The starting design is a 64-residue helical minibinder directed at an iron transporter from Pseudomonadota. Its second and third helices lie across a sheet of the target and reach the loops and short helices around it.

Target sequence: MKKQITLTTLGLLISSMANAGEHPIGDPVEKNGMELAAVYLQPVKMEPMLPGMMQPSDIHLEADIHAIKGNKNGFGEGEWIPYLSIDYEIRKQGSDWRTFGSFMPMVASDGPHYARNIKLDGAGKYELRYHIEPPPINGFYRHTDKETGVGKWWQPFDLKWEFTYLGAGKKGGY

Starting binder sequence: MSKVELIIKYLKEKGDDNLAQRVVRLKDMAKRNKEPISVEKALELAYFHLGGKFDDLLEYLEEN

This is the structural model for those sequences.
């Protein structure tokens, strides 16, 4: 019993080292029965490999979106929200540089998320905007009968954050 | 008509109105960001959602 407590403590230290490459962008937001977080890390390799995904990139930008307790759309607490449409816009402060695009759903060893590899414009401060649309945009149905129905979907919304990118000179660029 | 506009037209004609709406939003984001419309971003989105029908879109673009 005491050895397991020691291994759990060591495991937490190992987990902390394994997560050292992830950089939260601001604070998570609760909205529409979901917790939404923006995170970036080093670029990753993905499949399928599309031509636009072969371009050099600086970060892997993620939207991590899970149901909170009391979700009205049929998801249990902590469940990943599938079929979302998430578009991003990024602007570099003090510059005319901008980029935009759409996230793709994907899965990593820690579970499913929405993400894209992105090329930034060097070190600096950036503004981030997500535009989020509910699952019906991607063909996801809900039940509406009295016995099995779930609540109406929420209206599309935006989230905004700022982040500082330290540049490609450091490993991971964060 | 730009290629992005042709993609939107094609998707609406095929009844893929939801995907067409997503491509319209990409076009609006390009304008808002004062950036040229990237046909690659629209084609990537269409590739994920059209599956085996993606080649039909490419043929349409070549013919129009």
């Amino acid at each position: 019993m005491k050895k397991q407590i020691t291994l759990t403590t060591l495991g937490l230290l190992i987990s902390s080292m394994a997560n050292a490459g992830e950089h939260p962008i601001g604070d998570p937001v609760e909205k529409n029965g979901m917790e939404l977080a923006a995170v970036y890390l080093q670029p990753v390799k993905m499949e399928p490999m599309l031509p636009g995904m072969m371009q050099p990139s600086d970060i892997h930008l993620e939207a991590d979106i899970h149901a909170i307790k009391g979700n009205k759309n049929g998801f249990g607490e902590g469940e990943w929200i599938p079929y979302l449409s998430i578009d991003y816009e990024i602007r570099k402060q003090g510059s005319d540089w901008r980029t935009f695009g759409s996230f793709m759903p994907m899965v990593a060893s820690d579970g499913p998320h929405y993400a894209r590899n992105i090329k930034l414009d060097g070190a600096g401060k950036y503004e981030l905007r997500y535009h989020i649309e509910p699952p019906p945009i991607n063909g996801f149905y809900r039940h509406t009968d009295k016995e099995t129905g779930v609540g109406k979907w929420w209206q599309p919304f935006d989230l905004k954050w700022e982040f500082t990118y330290l540049g490609a000179g450091k490993k991971g660029g964060y | 008509m730009s290629k992005v506009e042709l993609i939107i037209k094609y998707l609406k004609e095929k009844g893929d109105d939801n995907l067409a709406q997503r491509v319209v939003r990409l076009k609006d984001m390009a304008k808002r960001n004062k950036e040229p419309i990237s046909v690659e971003k629209a084609l990537e989105l269409a590739y994920f959602h059209l599956g085996g029908k993606f080649d039909d879109l490419l043929e349409y673009l070549e013919e129009n």

On binder helix 2, Arg22 hydrogen-bonds to target Ser85 and Asn138, Arg25 forms salt bridges with target Asp87 and Glu133, and Arg32 pairs with target Glu89. Binder Met29, Ala30, Glu35 and Lys41 surround target Phe100, while on helix 3, Glu44 pairs with target Arg116 and Phe48 rests on target Met104.

Nothing here was measured: all structures and effects on binding are model predictions. Mutations always refer to the binder, and each variant is compared with its parent, the best design up to that point.

The variant Met29→Leu, Asn33→Glu and His49→Tyr is predicted to underperform the parent by a wide margin. In the parent, Met29 lies against target Asp87, Glu89 and Phe100, Asn33 against target Arg98, and His49 against target Asn138. The variant has no reliable pose. An added carboxylate near target Glu89 could be unfavourable, but the mutations are not separated here.

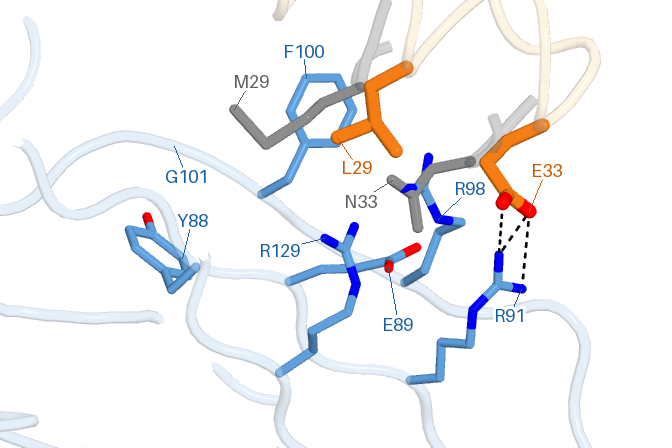
Met29→Leu and Asn33→Glu near target Glu89, Arg98 and Phe100, with old side chains gray, new ones orange and target residues blue. Here and below, any dashes link polar atoms that lie close in one sampled model; the text goes by what most predictions agree on, which may be fewer bonds.

With Arg25→Tyr and Met29→Arg, predicted binding gets much worse. No dependable placement emerges, but the chemistry suggests a reason. Tyrosine cannot replace the salt bridges from Arg25 to target Asp87 and Glu133, and the new arginine puts a charge where methionine covered target Phe100.

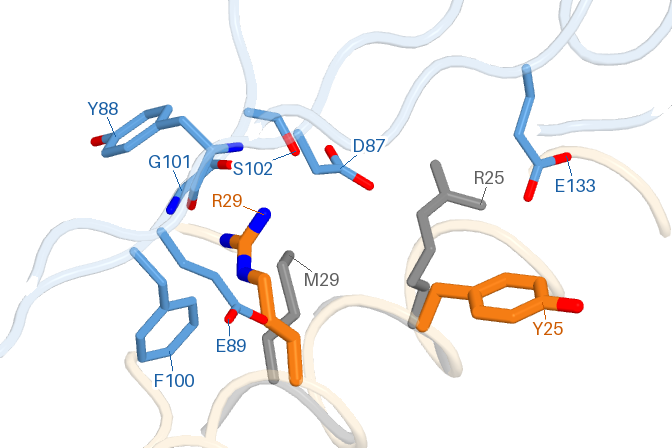
Arg25→Tyr and Met29→Arg overlaid on the parent's pose, with target Asp87, Glu89, Phe100 and Glu133.

Glu44→Phe and Phe48→Met, applied to helix 3, yield a far looser predicted binder, whose position is uncertain. Phenylalanine at 44 might still cover target Leu50, but it cannot pair with target Arg116. Methionine at 48 also replaces the rigid ring that lay on target Met104 with a flexible chain.

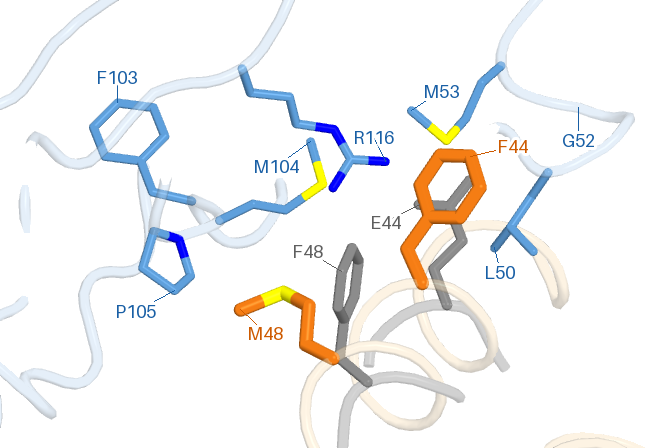
Glu44→Phe and Phe48→Met beside target Leu50, Met104 and Arg116.

Under Asn33→Phe and Phe48→Ile, the modelled interaction is disfavoured. Where Asn33 touched target Arg98, Phe33 spreads over target Glu89, Arg98, Thr99 and Phe100, and its backbone hydrogen-bonds to Arg98. Ile48 still meets target Met104, and binder Lys41 gains contact with target Gly101. These broader contacts do not explain the decline, although the shorter, branched isoleucine may fit less well than the ring did.

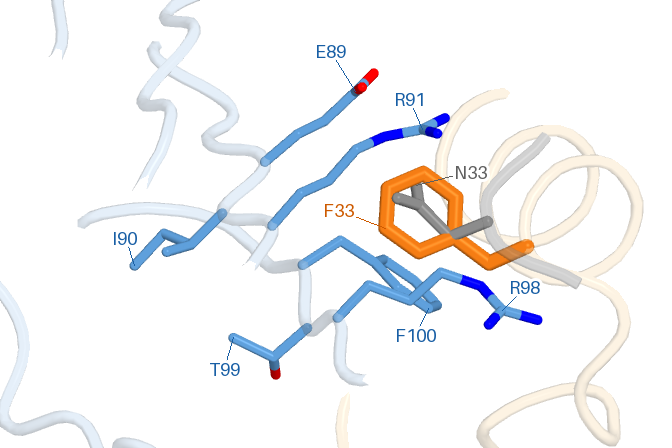
Asn33→Phe among target Glu89, Arg98, Thr99 and Phe100.

Swap in Arg25→Ser and Tyr47→Lys, and the binder is expected to end up much weaker. The model cannot place it with confidence. Serine is uncharged and probably too short to reach target Asp87 and Glu133, while lysine offers target Leu50 a poorer nonpolar surface than the tyrosine ring.

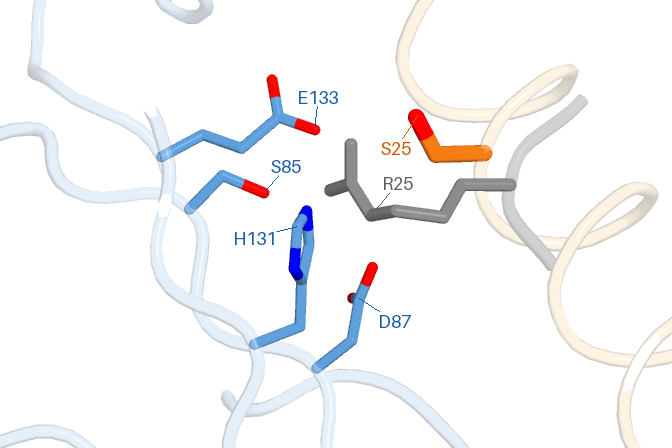
Arg25→Ser with target Asp87, His131 and Glu133.

The pair Arg22→His and Arg25→Phe falls far behind the parent in predicted binding and gives no settled pose. Histidine lacks the reach with which Arg22 hydrogen-bonded to target Ser85 and Asn138, and phenylalanine leaves the target's acidic patch without its partner. Aromatic and small polar replacements for Arg25 have now both accompanied large losses, which points to a need for its charge, though it has not been changed alone.

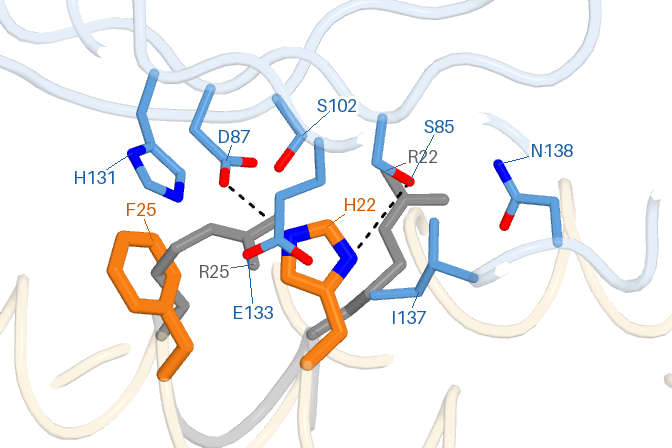
Arg22→His and Arg25→Phe facing target Ser85, Asp87, Glu133 and Asn138.

For Lys41→Glu and Leu45→Tyr, computed binding drops sharply, and no reliable complex is obtained. Lys41 lay on target Phe100 and hydrogen-bonded to its backbone, and a carboxylate cannot act as a donor in the way lysine does. Leu45 only grazed target Met104, so whether a larger tyrosine fits there is unclear.

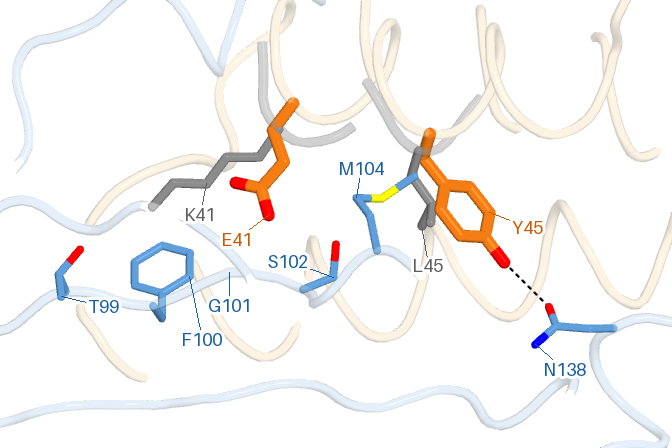
Lys41→Glu and Leu45→Tyr near target Phe100, Ser102 and Met104.

Introducing Leu26→His and Glu35→Arg produces a much looser predicted binder with no well-defined pose. Leu26 sat against target Gly101, a flat spot on the strand that may suit an aliphatic group better than a polar ring. Glu35 lay against target Phe100, and reversing its charge could bring repulsion from target Arg98 nearby.

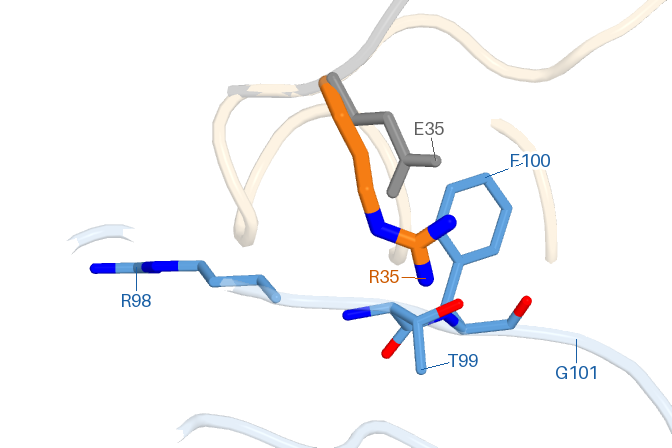
Glu35→Arg overlaid on the parent's pose, with target Arg98, Thr99 and Phe100.

With Gln21→Lys, His49→Tyr and Phe54→Tyr, the predicted interaction is favoured. Lys21 rests on target Ile137 as glutamine did, and Tyr49 rests on target Asn138 as histidine did. Position 54, in helix 4, makes no lasting target contact either way. The larger ring at 49 may cover its site better, but the partners are unchanged and no single mutation can be credited. This variant becomes the parent.

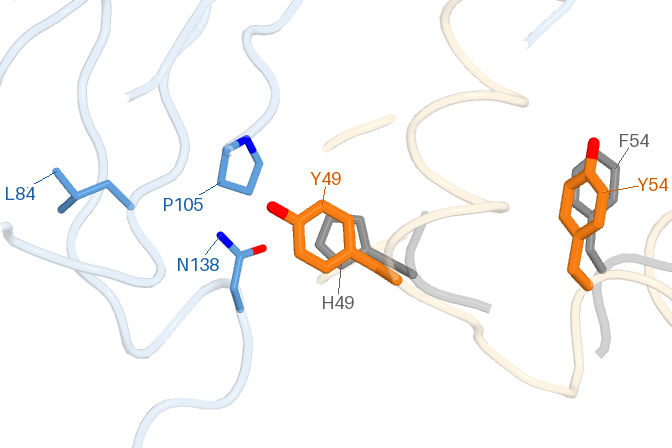
His49→Tyr and Phe54→Tyr, shown with target Leu84, Pro105 and Asn138.

Put in Met29→Leu and Ile37→Gln, and the result is a stronger predicted binder. Leu29 keeps methionine's contacts with target Asp87, Glu89 and Phe100, and loop position 37 has no stable target contact before or after. Binder Glu35, however, gains hydrogen bonds to target Thr99 and the backbone of Phe100, suggesting that either mutation or both help to seat the loop. Both are carried forward into the new parent. Since it contains Leu29 and Tyr49, Asn33→Glu becomes the likeliest cause of the first variant's loss.

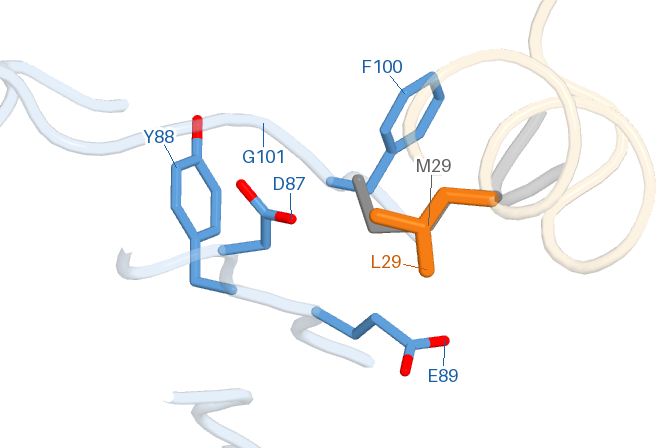
Met29→Leu against target Asp87, Glu89 and Phe100.

The set Ala30→Gly, Lys41→Glu and Phe48→Val is predicted to underperform the new parent substantially. Gly30 all but loses alanine's contact with target Phe100. Glu41 gives up lysine's packing and backbone hydrogen bond there and touches target Gly101 instead, while Val48 keeps target Met104 but no longer reaches Pro105. Binder Gln37 moves against target Phe100, but Glu35 loses its hydrogen bonds and Lys21 leaves target Ile137. The loosening thus appears to extend beyond the mutated sites.

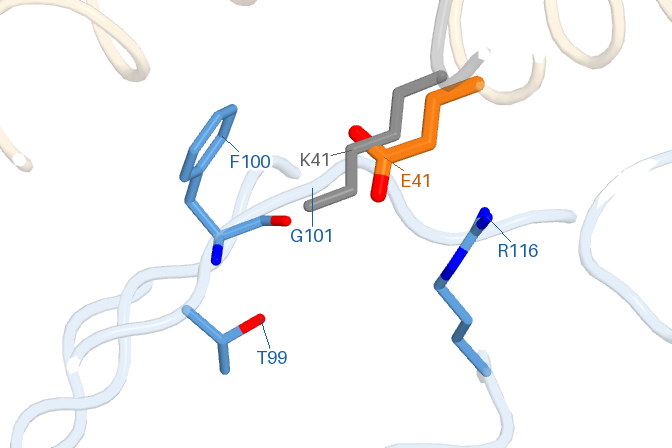
Lys41→Glu with target Phe100, Gly101 and Arg116.

In the case of Lys34→Met and Lys41→Glu, predicted binding gets far worse and the pose is unresolved. The side chain at 41 again loses its ability to donate a hydrogen bond to the backbone of target Phe100. Lys34 is a loop residue without steady target contact, so the interface says little about its share.

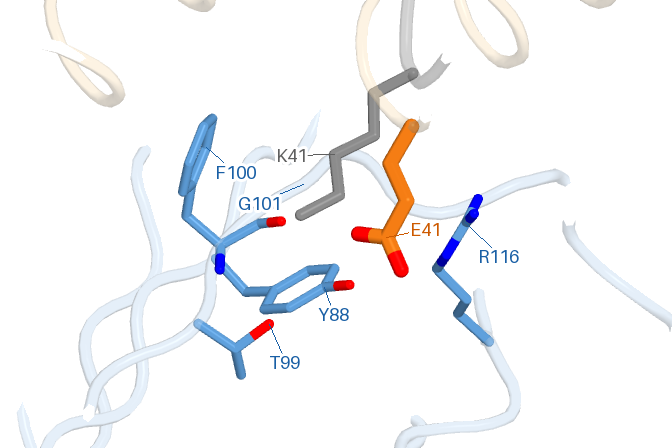
Lys41→Glu beside target Thr99, Phe100 and Arg116.

Lys34→Met, Glu44→Ala and Phe48→Val together yield a far looser modelled binder that cannot be reliably positioned. Besides the loop mutation, two helix 3 side chains are shortened. Alanine cannot reproduce the salt bridge from Glu44 to target Arg116 and offers little to target Leu50 and Met53. Valine has less surface than phenylalanine for target Met104 and Pro105.

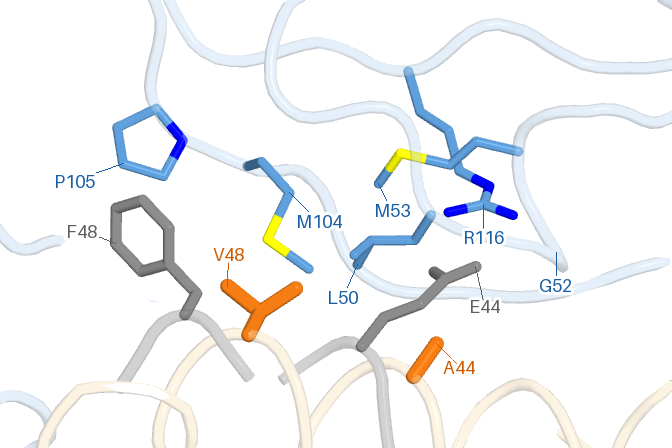
Glu44→Ala and Phe48→Val overlaid on the parent's pose, with target Leu50, Met53, Met104, Pro105 and Arg116.

Under Glu35→Arg and Tyr49→Leu, the computed interaction is strongly disfavoured. Arg35 hydrogen-bonds to the backbone of target Asp96 and Arg98, abandoning the bonds and packing that glutamate made with target Thr99 and Phe100. Leu49 scarcely reaches target Asn138. The new bonds apparently do not compensate for the contact lost at these two sites.

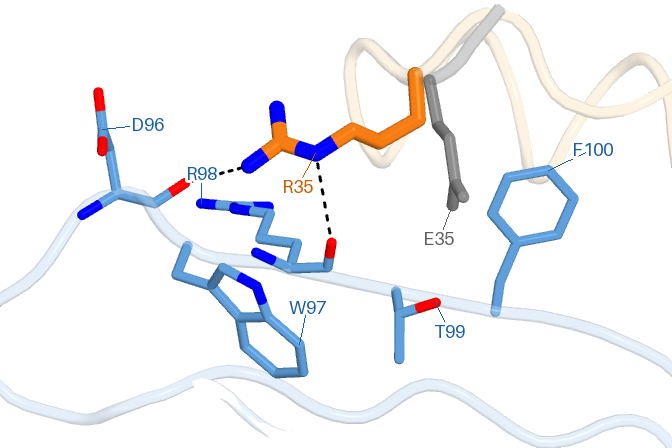
Glu35→Arg along target Asp96, Arg98, Thr99 and Phe100.

Swap in Ala30→Gly and Glu44→Ala, and the expected result is a much weaker binder, with no trustworthy pose. Glycine removes the methyl group that met target Phe100 and may also destabilise helix 2. Alanine at 44 again forfeits the pairing with target Arg116.

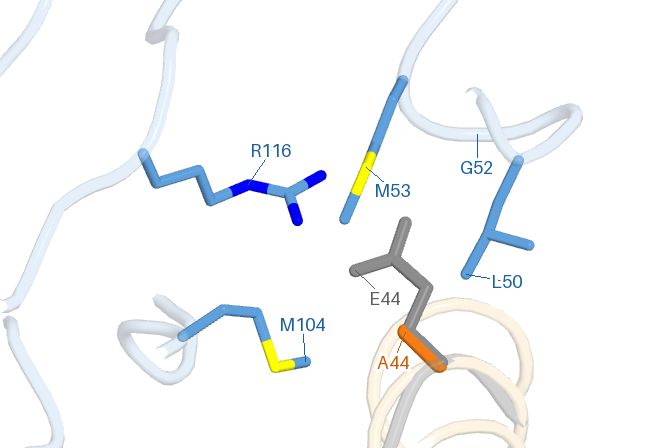
Glu44→Ala overlaid on the parent's pose, with target Leu50, Met53 and Arg116.

The combination Lys41→Glu and Tyr47→Phe trails the parent in predicted binding. Phe47 preserves tyrosine's packing on target Pro48 and Leu50. Glu41 leaves target Phe100, touches Gly101 and forms a salt bridge with target Arg116. Elsewhere, binder Gln37 engages target Thr99 and Phe100, and binder Glu44 bonds to the backbone of target Gly52. Binder Glu35 loses its hydrogen bonds, however, as does binder Asn18 to the backbone of target Pro136. The new salt bridge seems a poor exchange for the original network.

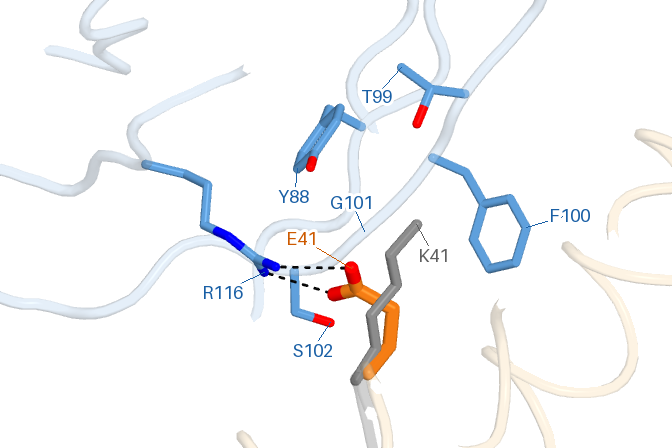
Lys41→Glu among target Phe100, Gly101 and Arg116.

When Lys34→Met is combined with Lys41→Glu and Tyr47→Phe, predicted binding falls far below the parent's. The model finds no convincing arrangement. This variant differs from the preceding one only at position 34, so methionine there appears to deepen the loss in this background. With no steady target contact from Lys34, the cause may be indirect, perhaps involving the shape or charge of the loop.

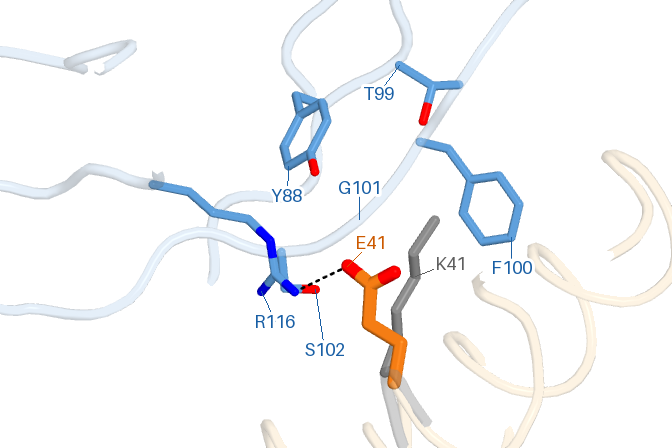
Lys41→Glu shown with target Thr99, Phe100, Gly101 and Arg116.

The best design overall carries Gln21→Lys, Met29→Leu, Ile37→Gln, His49→Tyr and Phe54→Tyr. It is predicted to bind far better than the starting design, with a confidently modelled interface.

Final binder sequence: MSKVELIIKYLKEKGDDNLAKRVVRLKDLAKRNKEPQSVEKALELAYFYLGGKYDDLLEYLEEN

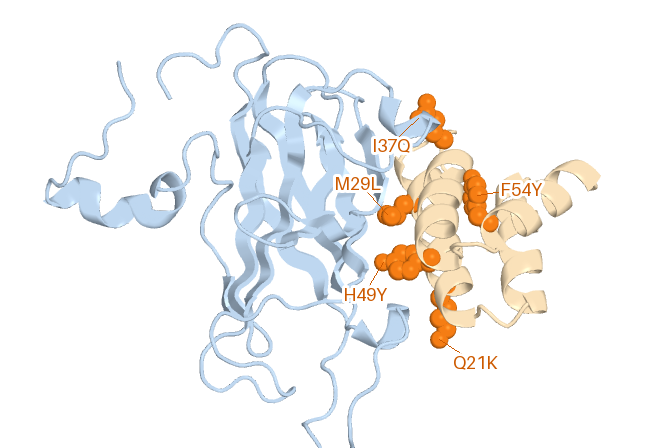
The final complex, with the target pale blue, the binder pale orange and side chains that differ from the start as orange spheres.

Because mutations were made in groups, the preferences at individual positions are inferences. On helix 2, the predictions favour long, positive side chains facing the target's polar and acidic residues: Arg22 for Ser85 and Asn138, and Arg25 for Asp87 and Glu133. Arg32, which was never varied, pairs with target Glu89. Around target Phe100, they favour nonpolar binder residues (Leu26, Leu29 and Ala30) and a neutral Asn33, with Glu35 and Lys41 hydrogen-bonding to the target backbone. On helix 3, they favour an acidic Glu44 opposite target Arg116 and aromatic rings at 47, 48 and 49, against target Leu50, Met104 and Asn138 respectively.

The predictions argue against reversing the charge at binder position 35 or 41, removing it at 22, 25 or 44, shrinking the side chain at 30, 48 or 49, and placing methionine at 34. The favoured designs keep the existing charge pairs and the packing around target Phe100, and new contacts gained at the expense of these are not predicted to help.